Designing a nanobody against a DUF2019 domain-containing protein

The target is a DUF2019 domain-containing protein from Pseudomonadota: MRKQDLHEMATPELVALFAKIVVGQDEALLGNQIARFNRLFGVMAEIADELKARDGDQRTALLSLFEYPNIQVRLQAAKLTLAVAPVEARRQLEAIASSKWFPQAGDAGMCLSFLDDGTFKPK

The starting nanobody, numbered sequentially like the target, is: EVQLVESGGGLVQPGGSLTLSCAASGFTFRKSSMAWYRQAPGKKRELVAFISNNGKTDYMDSVKGRFTISRDNAKNSVYLQMNSLRAEDTAVYYCAARAFFRPGLSWGQGTLVTVSS

Backbone model:
């Protein structure tokens, strides 16, 4: 997906694409596809940057993904909304950290640990 | 640079035991989650066990009660104690880490465990 195409997409379309890209991250983890994972992580970051640049910071649209069936999607949506919805995003991270899923539960716990000690400062 | 170095693999008979070790460097170990994966020939890599930064553990069903994951934050090491080994446990075992600020998993090169009579 080219950056120019993201700018032209409506916010609901960006949210749908976000979910699709992040499902791909989960698949790449199972397949040990490091290069694919990194590319998909980059595309996810571009979608988040586009939403952030939109009037009113539209990353809050990612809150709709907190009920998404795939746990990688729930995790990344929570991490990327910490700056705009800190209470809701933290609650979601706590739920994921209590789950049995790896690496997502471990990643959520790590994120909470660094939020609490001030090492990670969402913007 | 993240480095994970596995050791302790080898040939063992069914019913035997083996301890795998993974020495970690290049990241804040005590704040990271760690896991063991395995890959048998012709199979997909699968999660065996994980241990969170605060010590929470979980296991795949087929190894529950036989395998124990543990960590030593003073030595930057994670361990897998494997008891009551079976032929189906034969695989290359990989240490994996979730290092803070990296997008994916970091992997070791693996250590071979062969369970054969």
């Amino acid at each position: 997906m080219r950056k120019q195409d993201l700018h032209e997409m409506a916010t609901p379309e960006l949210v749908a694409l976000f979910a699709k890209i992040v499902v791909g991250q989960d698949e790449a983890l199972l397949g040990n596809q490091i290069a694919r994972f990194n590319r998909l992580f980059g595309v996810m970051a571009e979608i988040a940057d586009e939403l952030k640049a939109r009037d009113g910071d539209q990353r809050t649209a990612l809150l709709s993904l907190f009920e998404y069936p795939n746990i990688q999607v729930r995790l990344q949506a929570a991490k990327l909304t910490l700056a705009v919805a800190p209470v809701e995003a933290r609650r979601q991270l706590e739920a994921i950290a209590s789950s049995k899923w790896f690496p997502q539960a471990g990643d959520a716990g790590m994120c909470l640990s660094f939020l609490d000690d001030g090492t990670f400062k969402p913007k | 640079e993240v480095q994970l170095v596995e050791s302790g693999g080898g040939l063992v008979q069914p019913g035997g035991s083996l301890t795998l070790s993974c020495a970690a460097s290049g990241f804040t170990f005590r704040k990271s989650s760690m896991a063991w994966y395995r890959q048998a020939p012709g199979k997909k890599r699968e999660l065996v066990a994980f241990i969170s930064n605060n010590g929470k553990t979980d296991y795949m069903d087929s190894v529950k009660g036989r395998f124990t994951i543990s960590r030593d934050n003073a030595k930057n090491s994670v361990y897998l104690q494997m008891n009551s080994l079976r032929a189906e446990d034969t695989a290359v075992y990989y240490c994996a880490a979730r290092a803070f600020f990296r997008p994916g998993l970091s992997w070791g090169q693996g250590t071979l465990v062969t369970v054969s009579s």

All structures and binding effects here are computed, and only experiments could confirm them.

Does changing the binder's Arg98 to Lys sacrifice binding strength? No, predicted strength is preserved, and the starting design remains the incumbent, the best so far. In the CDR3 loop, lysine keeps the salt bridge to target Asp107, loses packing on Met110 and avoids the like charge of target Lys79. Either positive side chain seems to serve.

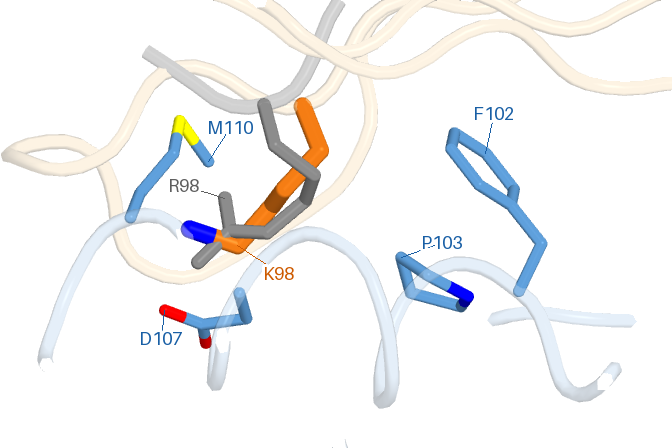
Arg98 to Lys, with the old side chain gray, the new one orange and target Phe102, Pro103, Asp107 and Met110 blue. Throughout, dashed lines are the polar contacts of just the one model drawn; the description keeps to bonds found in a majority of the models.

Is it true that Lys31 to Ile, Ser32 to Leu and Phe100 to Met would leave binding unaffected? No, predicted binding drops sharply. In the incumbent, CDR1 residue Lys31 rests on target Phe114, Ser32 grazes target Met110, and CDR3 residue Phe100 lies against target Met110, Cys111, Phe114 and Phe120. Losing that ring may be costly, but this triple mutant cannot be placed reliably.

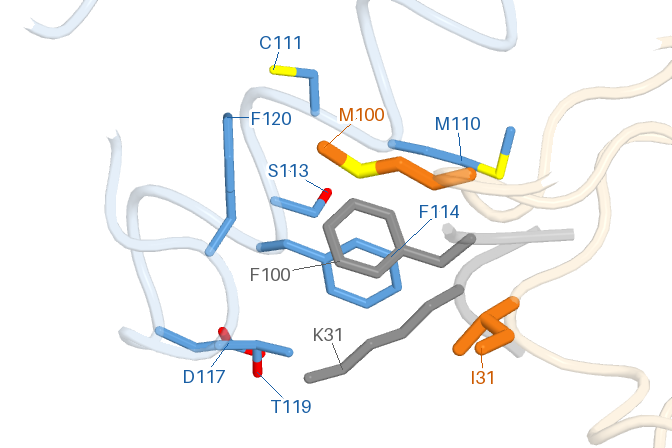
Phe100 to Met and Lys31 to Ile, with target Met110, Cys111, Phe114 and Phe120.

Before Pro103 to Phe goes on the order sheet, does it hurt binding? Yes, modelled binding suffers badly. The binder's CDR3 proline sits against target Phe37 and Phe41, and the mutant has no dependable pose. Proline's compact ring restricts the backbone, so it may hold the loop in a shape that fits.

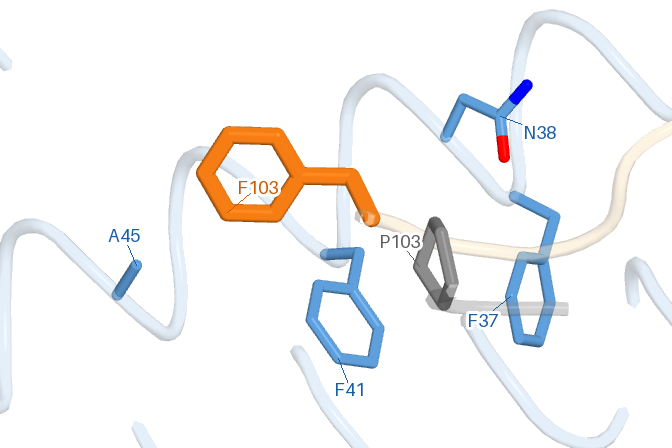
Binder Pro103 to Phe, with target Phe37, Asn38, Phe41 and Ala45.

Do Ser33 to Ala, Asp58 to Glu and Pro103 to Arg sacrifice strength? Yes, predicted strength falls. Ser33 in CDR1 normally meets target Gly106, while Asp58 in CDR2 brushes target Lys100. The new contacts are uncertain, though swapping proline for a charge beside the target's aromatic rings is a plausible cause.

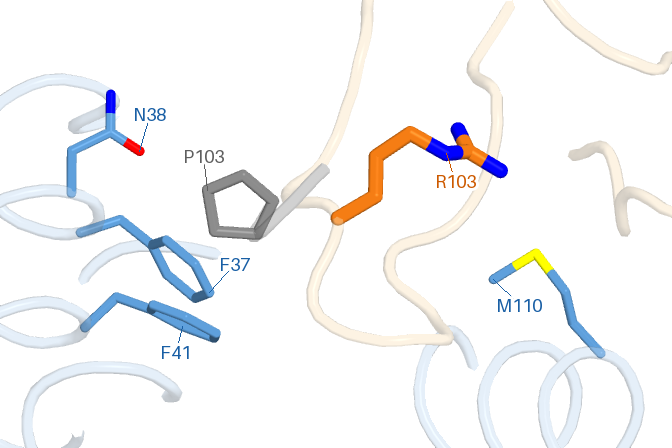
Binder Pro103 to Arg, laid onto the incumbent's pose, with target Phe37, Asn38, Phe41 and Met110.

Would Arg98 to Glu, Pro103 to Leu and Leu105 to Phe leave binding unaffected? No, computed binding falls steeply, with no trustworthy pose. Glutamate could repel target Asp107. However, the mutant also loses the proline and enlarges Leu105, which fits against the target's Leu29, Phe102 and Pro103, so blame cannot be assigned.

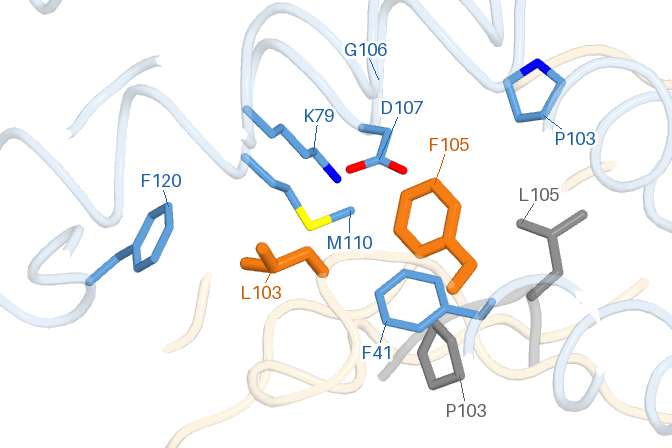
Binder Leu105 to Phe and Pro103 to Leu, with target Phe41, Pro103, Asp107 and Met110.

Before Asn53 to His is ordered, does it hurt binding? No, it is predicted to help greatly, and this mutant becomes the incumbent. Asparagine in CDR2 hardly reaches target Gly109, Met110 and Ser113, whereas histidine packs against them and hydrogen-bonds to Ser113. A larger polar ring appears to fill the space beside this helix. Meanwhile, binder Arg98 shifts its packing from target Met110 to Asp107.

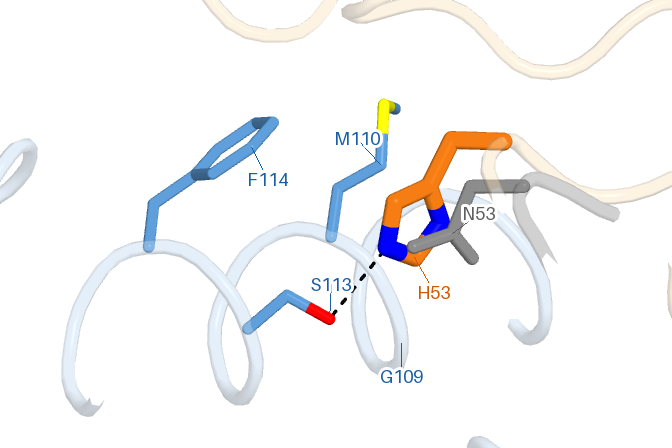
Asn53 to His, with target Gly109, Met110, Ser113 and Phe114.

Do Ser32 to Asn and Arg98 to Gly sacrifice strength? Yes, the predicted loss is large, and the mutant's placement is unclear. Ser32 makes little contact, so suspicion falls on glycine, which cannot form the salt bridge to target Asp107 and may loosen CDR3.

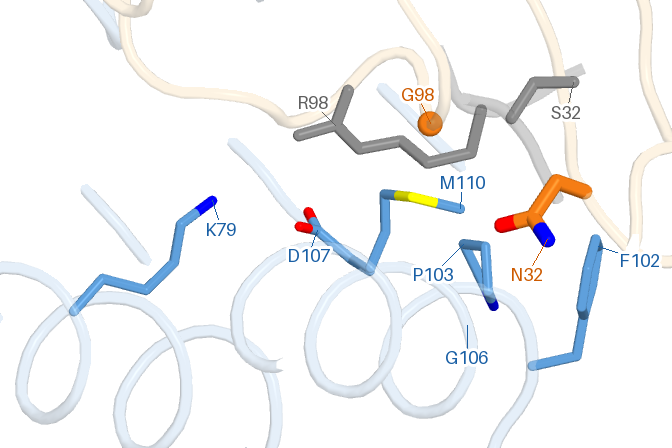
Arg98 to Gly and Ser32 to Asn, with target Phe102, Pro103, Asp107 and Met110.

Is it true that Lys56 to Arg and Asp58 to Glu would leave binding unaffected? No, predicted binding rises, and both CDR2 changes join the incumbent. Lysine only skims target Ala97, Ser98 and Ser99, while arginine, with its broad array of donors, hydrogen-bonds to their backbone. Glu58 leans on target Lys100 as aspartate does, and binder Phe50 gains contact with target Trp101 and Ala105. The hydrogen bonds may explain the gain, but neither change is tested alone.

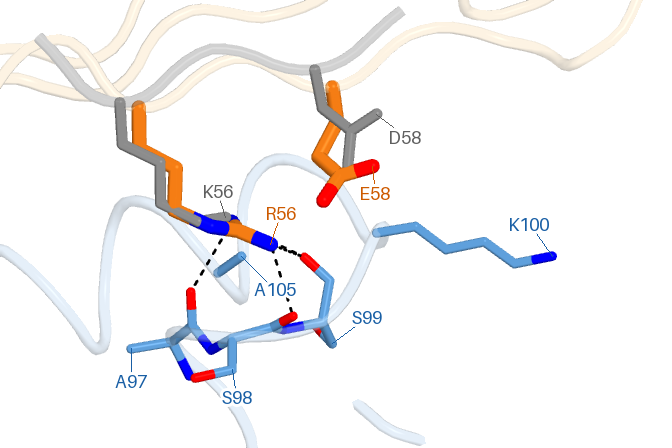
Lys56 to Arg and Asp58 to Glu, with target Ala97, Ser98, Ser99 and Lys100.

Before His53 to Ser, Arg56 to Met and Phe101 to Asn go on order, do they hurt binding? Yes, modelled binding suffers severely, and no reliable pose emerges. Serine probably cannot match histidine's reach toward target Ser113, and methionine's side chain cannot donate arginine's hydrogen bonds. Binder Phe101, only lightly touching target Phe114 and Thr119, has less contact to lose.

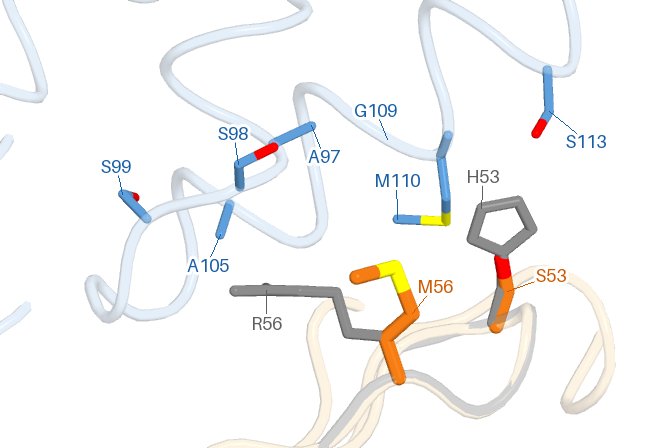
Arg56 to Met and His53 to Ser, laid onto the incumbent's pose, with target Ala97, Ser98, Ser99 and Ser113.

Does Lys31 to Met sacrifice strength? No, predicted strength improves, and the change is kept. Both side chains lie on target Phe114, but uncharged, flexible methionine is probably the better partner for an aromatic face. Elsewhere, binder Ser33 regains contact with target Gly106, and binder Phe50 loses target Trp101.

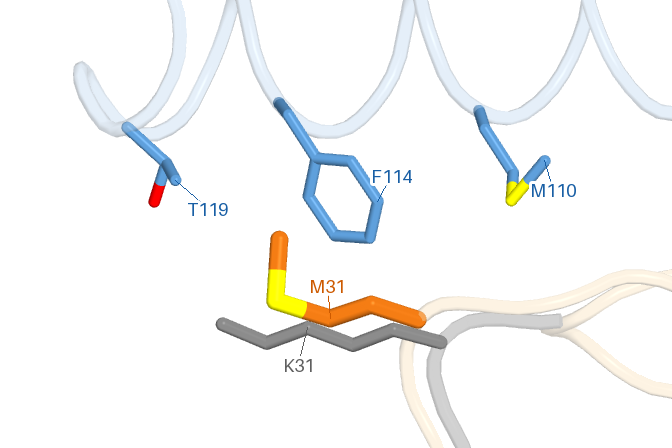
Lys31 to Met, with target Met110, Phe114 and Thr119.

Would Phe100 to Leu leave binding unaffected? No, computed binding drops a long way. Leucine retains target Met110 and Phe114 but loses Cys111 and Phe120, and a new salt bridge from binder Asp61 to target Lys100 does not compensate. Hydrophobicity alone seems insufficient: this patch appears to need the breadth of the ring.

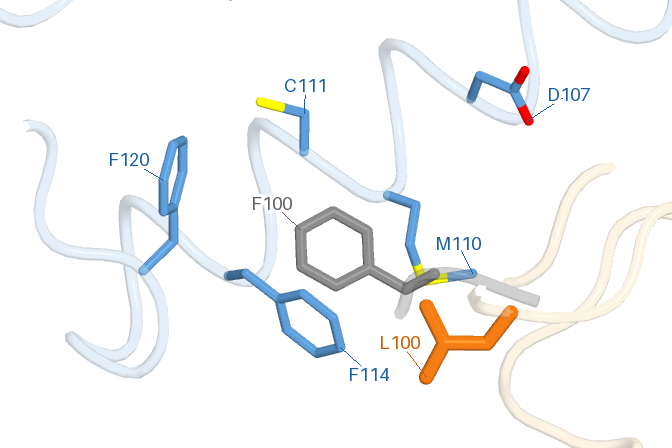
Phe100 to Leu, with target Met110, Cys111, Phe114 and Phe120.

Before Arg98 to Ser, Phe100 to Leu and Pro103 to Leu are ordered, do they hurt binding? Yes, predicted binding suffers heavily, and the binder shifts on the target. Ser98 has no salt bridge to target Asp107 and Leu100 holds only target Phe114, although Leu103 still meets target Phe37 and Phe41. Leu100 is damaging by itself, so what the others add is unclear.

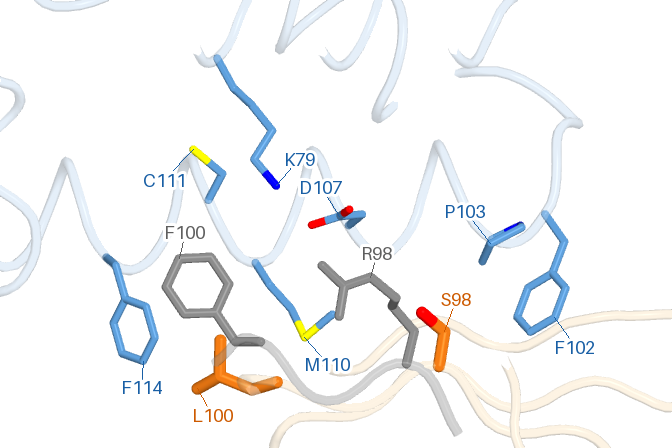
Phe100 to Leu and Arg98 to Ser, with target Asp107, Met110, Cys111 and Phe114.

Does Met31 to His sacrifice strength? Yes, modelled strength declines. Histidine still touches target Phe114, though binder Ser33 loses target Gly106. The contacts explain little, but a rigid, polar ring may suit this spot less well than methionine.

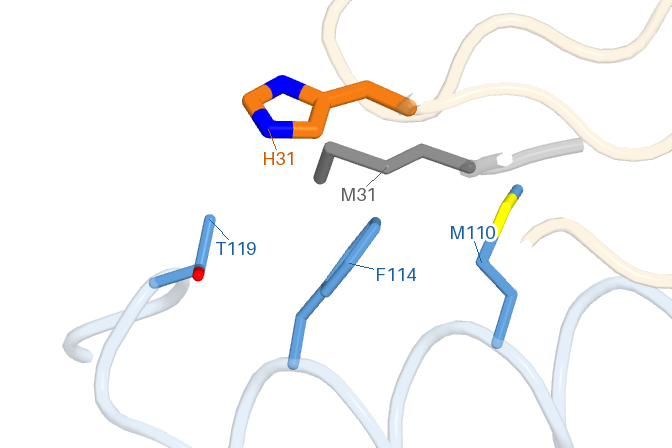
Met31 to His, with target Met110, Phe114 and Thr119.

Is it true that Met31 to Phe and Arg56 to Ser would leave binding unaffected? No, binding is expected to drop. Phe31 keeps target Phe114 and adds Thr119, but Ser56 loses the backbone hydrogen bonds. Binder Phe50 and Glu58 also part from target Ala105 and Lys100, respectively. The losses in CDR2 probably outweigh any extra packing.

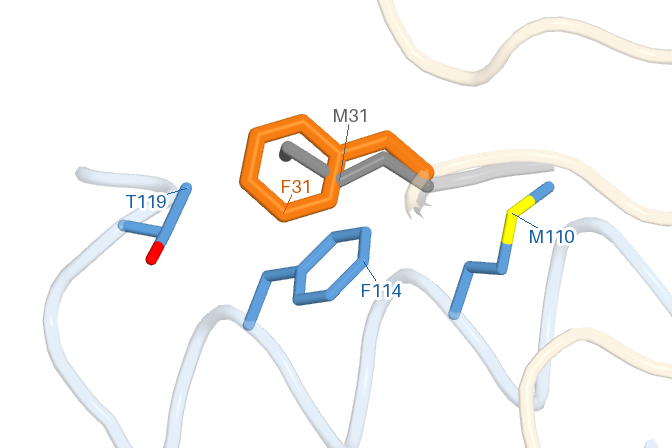
Met31 to Phe, with target Met110, Phe114 and Thr119.

Before Ser33 to Ala, Met34 to Leu and Arg98 to Lys go on the order sheet, do they hurt binding? No, they help predicted binding, and this mutant becomes the incumbent. Ala33 keeps target Gly106 and adds Phe102, which Leu34, like methionine, scarcely reaches. Lys98 preserves the salt bridge to target Asp107 while avoiding target Lys79. Lysine alone is neutral in the starting design, so alanine's nonpolar packing may matter here, though no mutant isolates it.

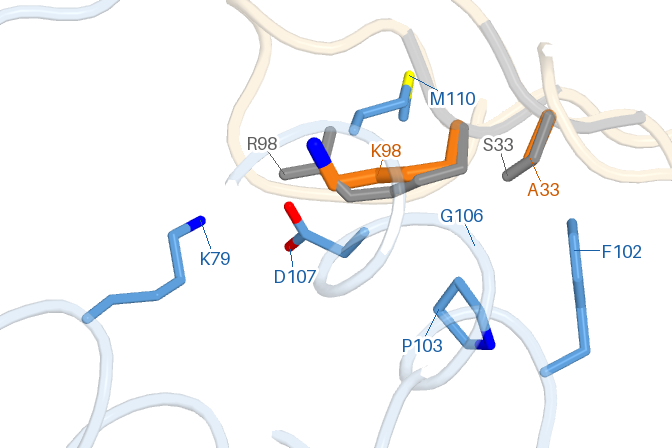
Arg98 to Lys and Ser33 to Ala, with target Lys79, Phe102, Gly106 and Asp107.

Do Ala33 to Asp and Pro103 to Gln sacrifice strength? Yes, a great deal of predicted strength is lost. Asp33 trades target Phe102 for Met110, Gln103 still meets target Phe41, and binder Phe50 and Glu58 lose their packing on target Lys100. A charge pressed against target Gly106, a less constrained CDR3, or both could be responsible.

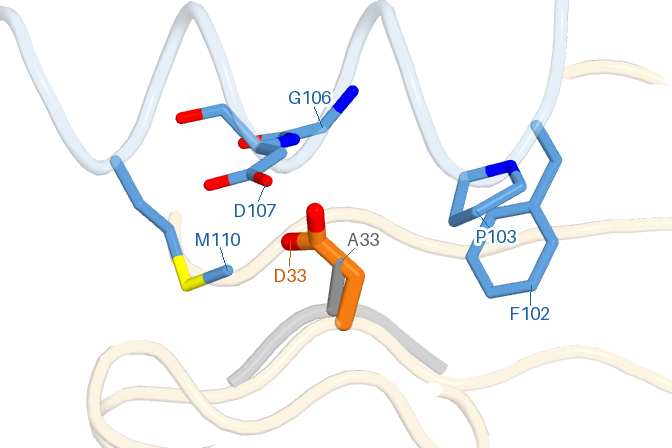
Ala33 to Asp, with target Phe102, Gly106, Asp107 and Met110.

Would Leu34 to Phe leave binding unaffected? Yes, predicted binding is essentially unchanged, and the incumbent stays. Either CDR1 side chain makes only glancing contact with target Phe102, which may be why the extra bulk matters so little.

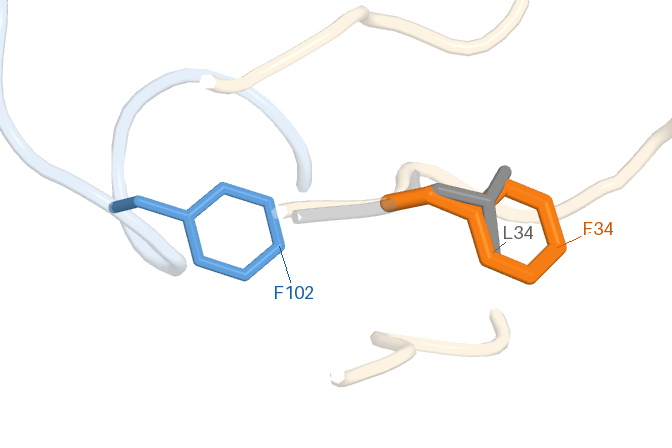
Leu34 to Phe, with target Phe102.

The best design overall carries Met31, Ala33, Leu34, His53, Arg56, Glu58 and Lys98, and is predicted to bind far better than the start, with a confidently modelled interface: EVQLVESGGGLVQPGGSLTLSCAASGFTFRMSALAWYRQAPGKKRELVAFISHNGRTEYMDSVKGRFTISRDNAKNSVYLQMNSLRAEDTAVYYCAAKAFFRPGLSWGQGTLVTVSS

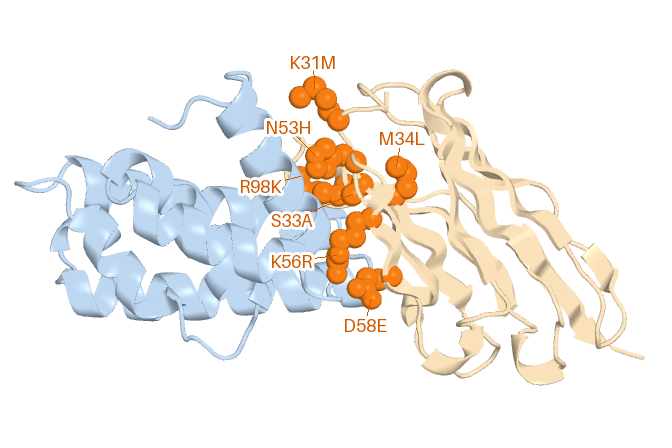
The final complex, with the target pale blue, the binder pale orange and side chains that differ from the start as orange spheres.

The predictions favor a binder with an aromatic ring at 100, covering target Met110, Cys111, Phe114 and Phe120, a positive charge at 98 opposite target Asp107, and proline at 103 beside target Phe41. In CDR2, they favor histidine at 53 to reach target Ser113, and arginine at 56 to bond to the target's backbone, accompanied by glutamate at 58. In CDR1, they favor flexible, nonpolar methionine at 31 and, less certainly, small alanine at 33, while 34 tolerates different hydrophobic residues. Binder Ala35, Tyr37, Leu47, Phe50 and Leu105 surround target Phe102, and binder Trp107 hydrogen-bonds to target Asn32, though none is tested alone. The predictions argue against shrinking Phe100 or replacing the CDR3 proline and, from combined changes only, against acids at 33 or 98 and short side chains at 53, 56 or 98.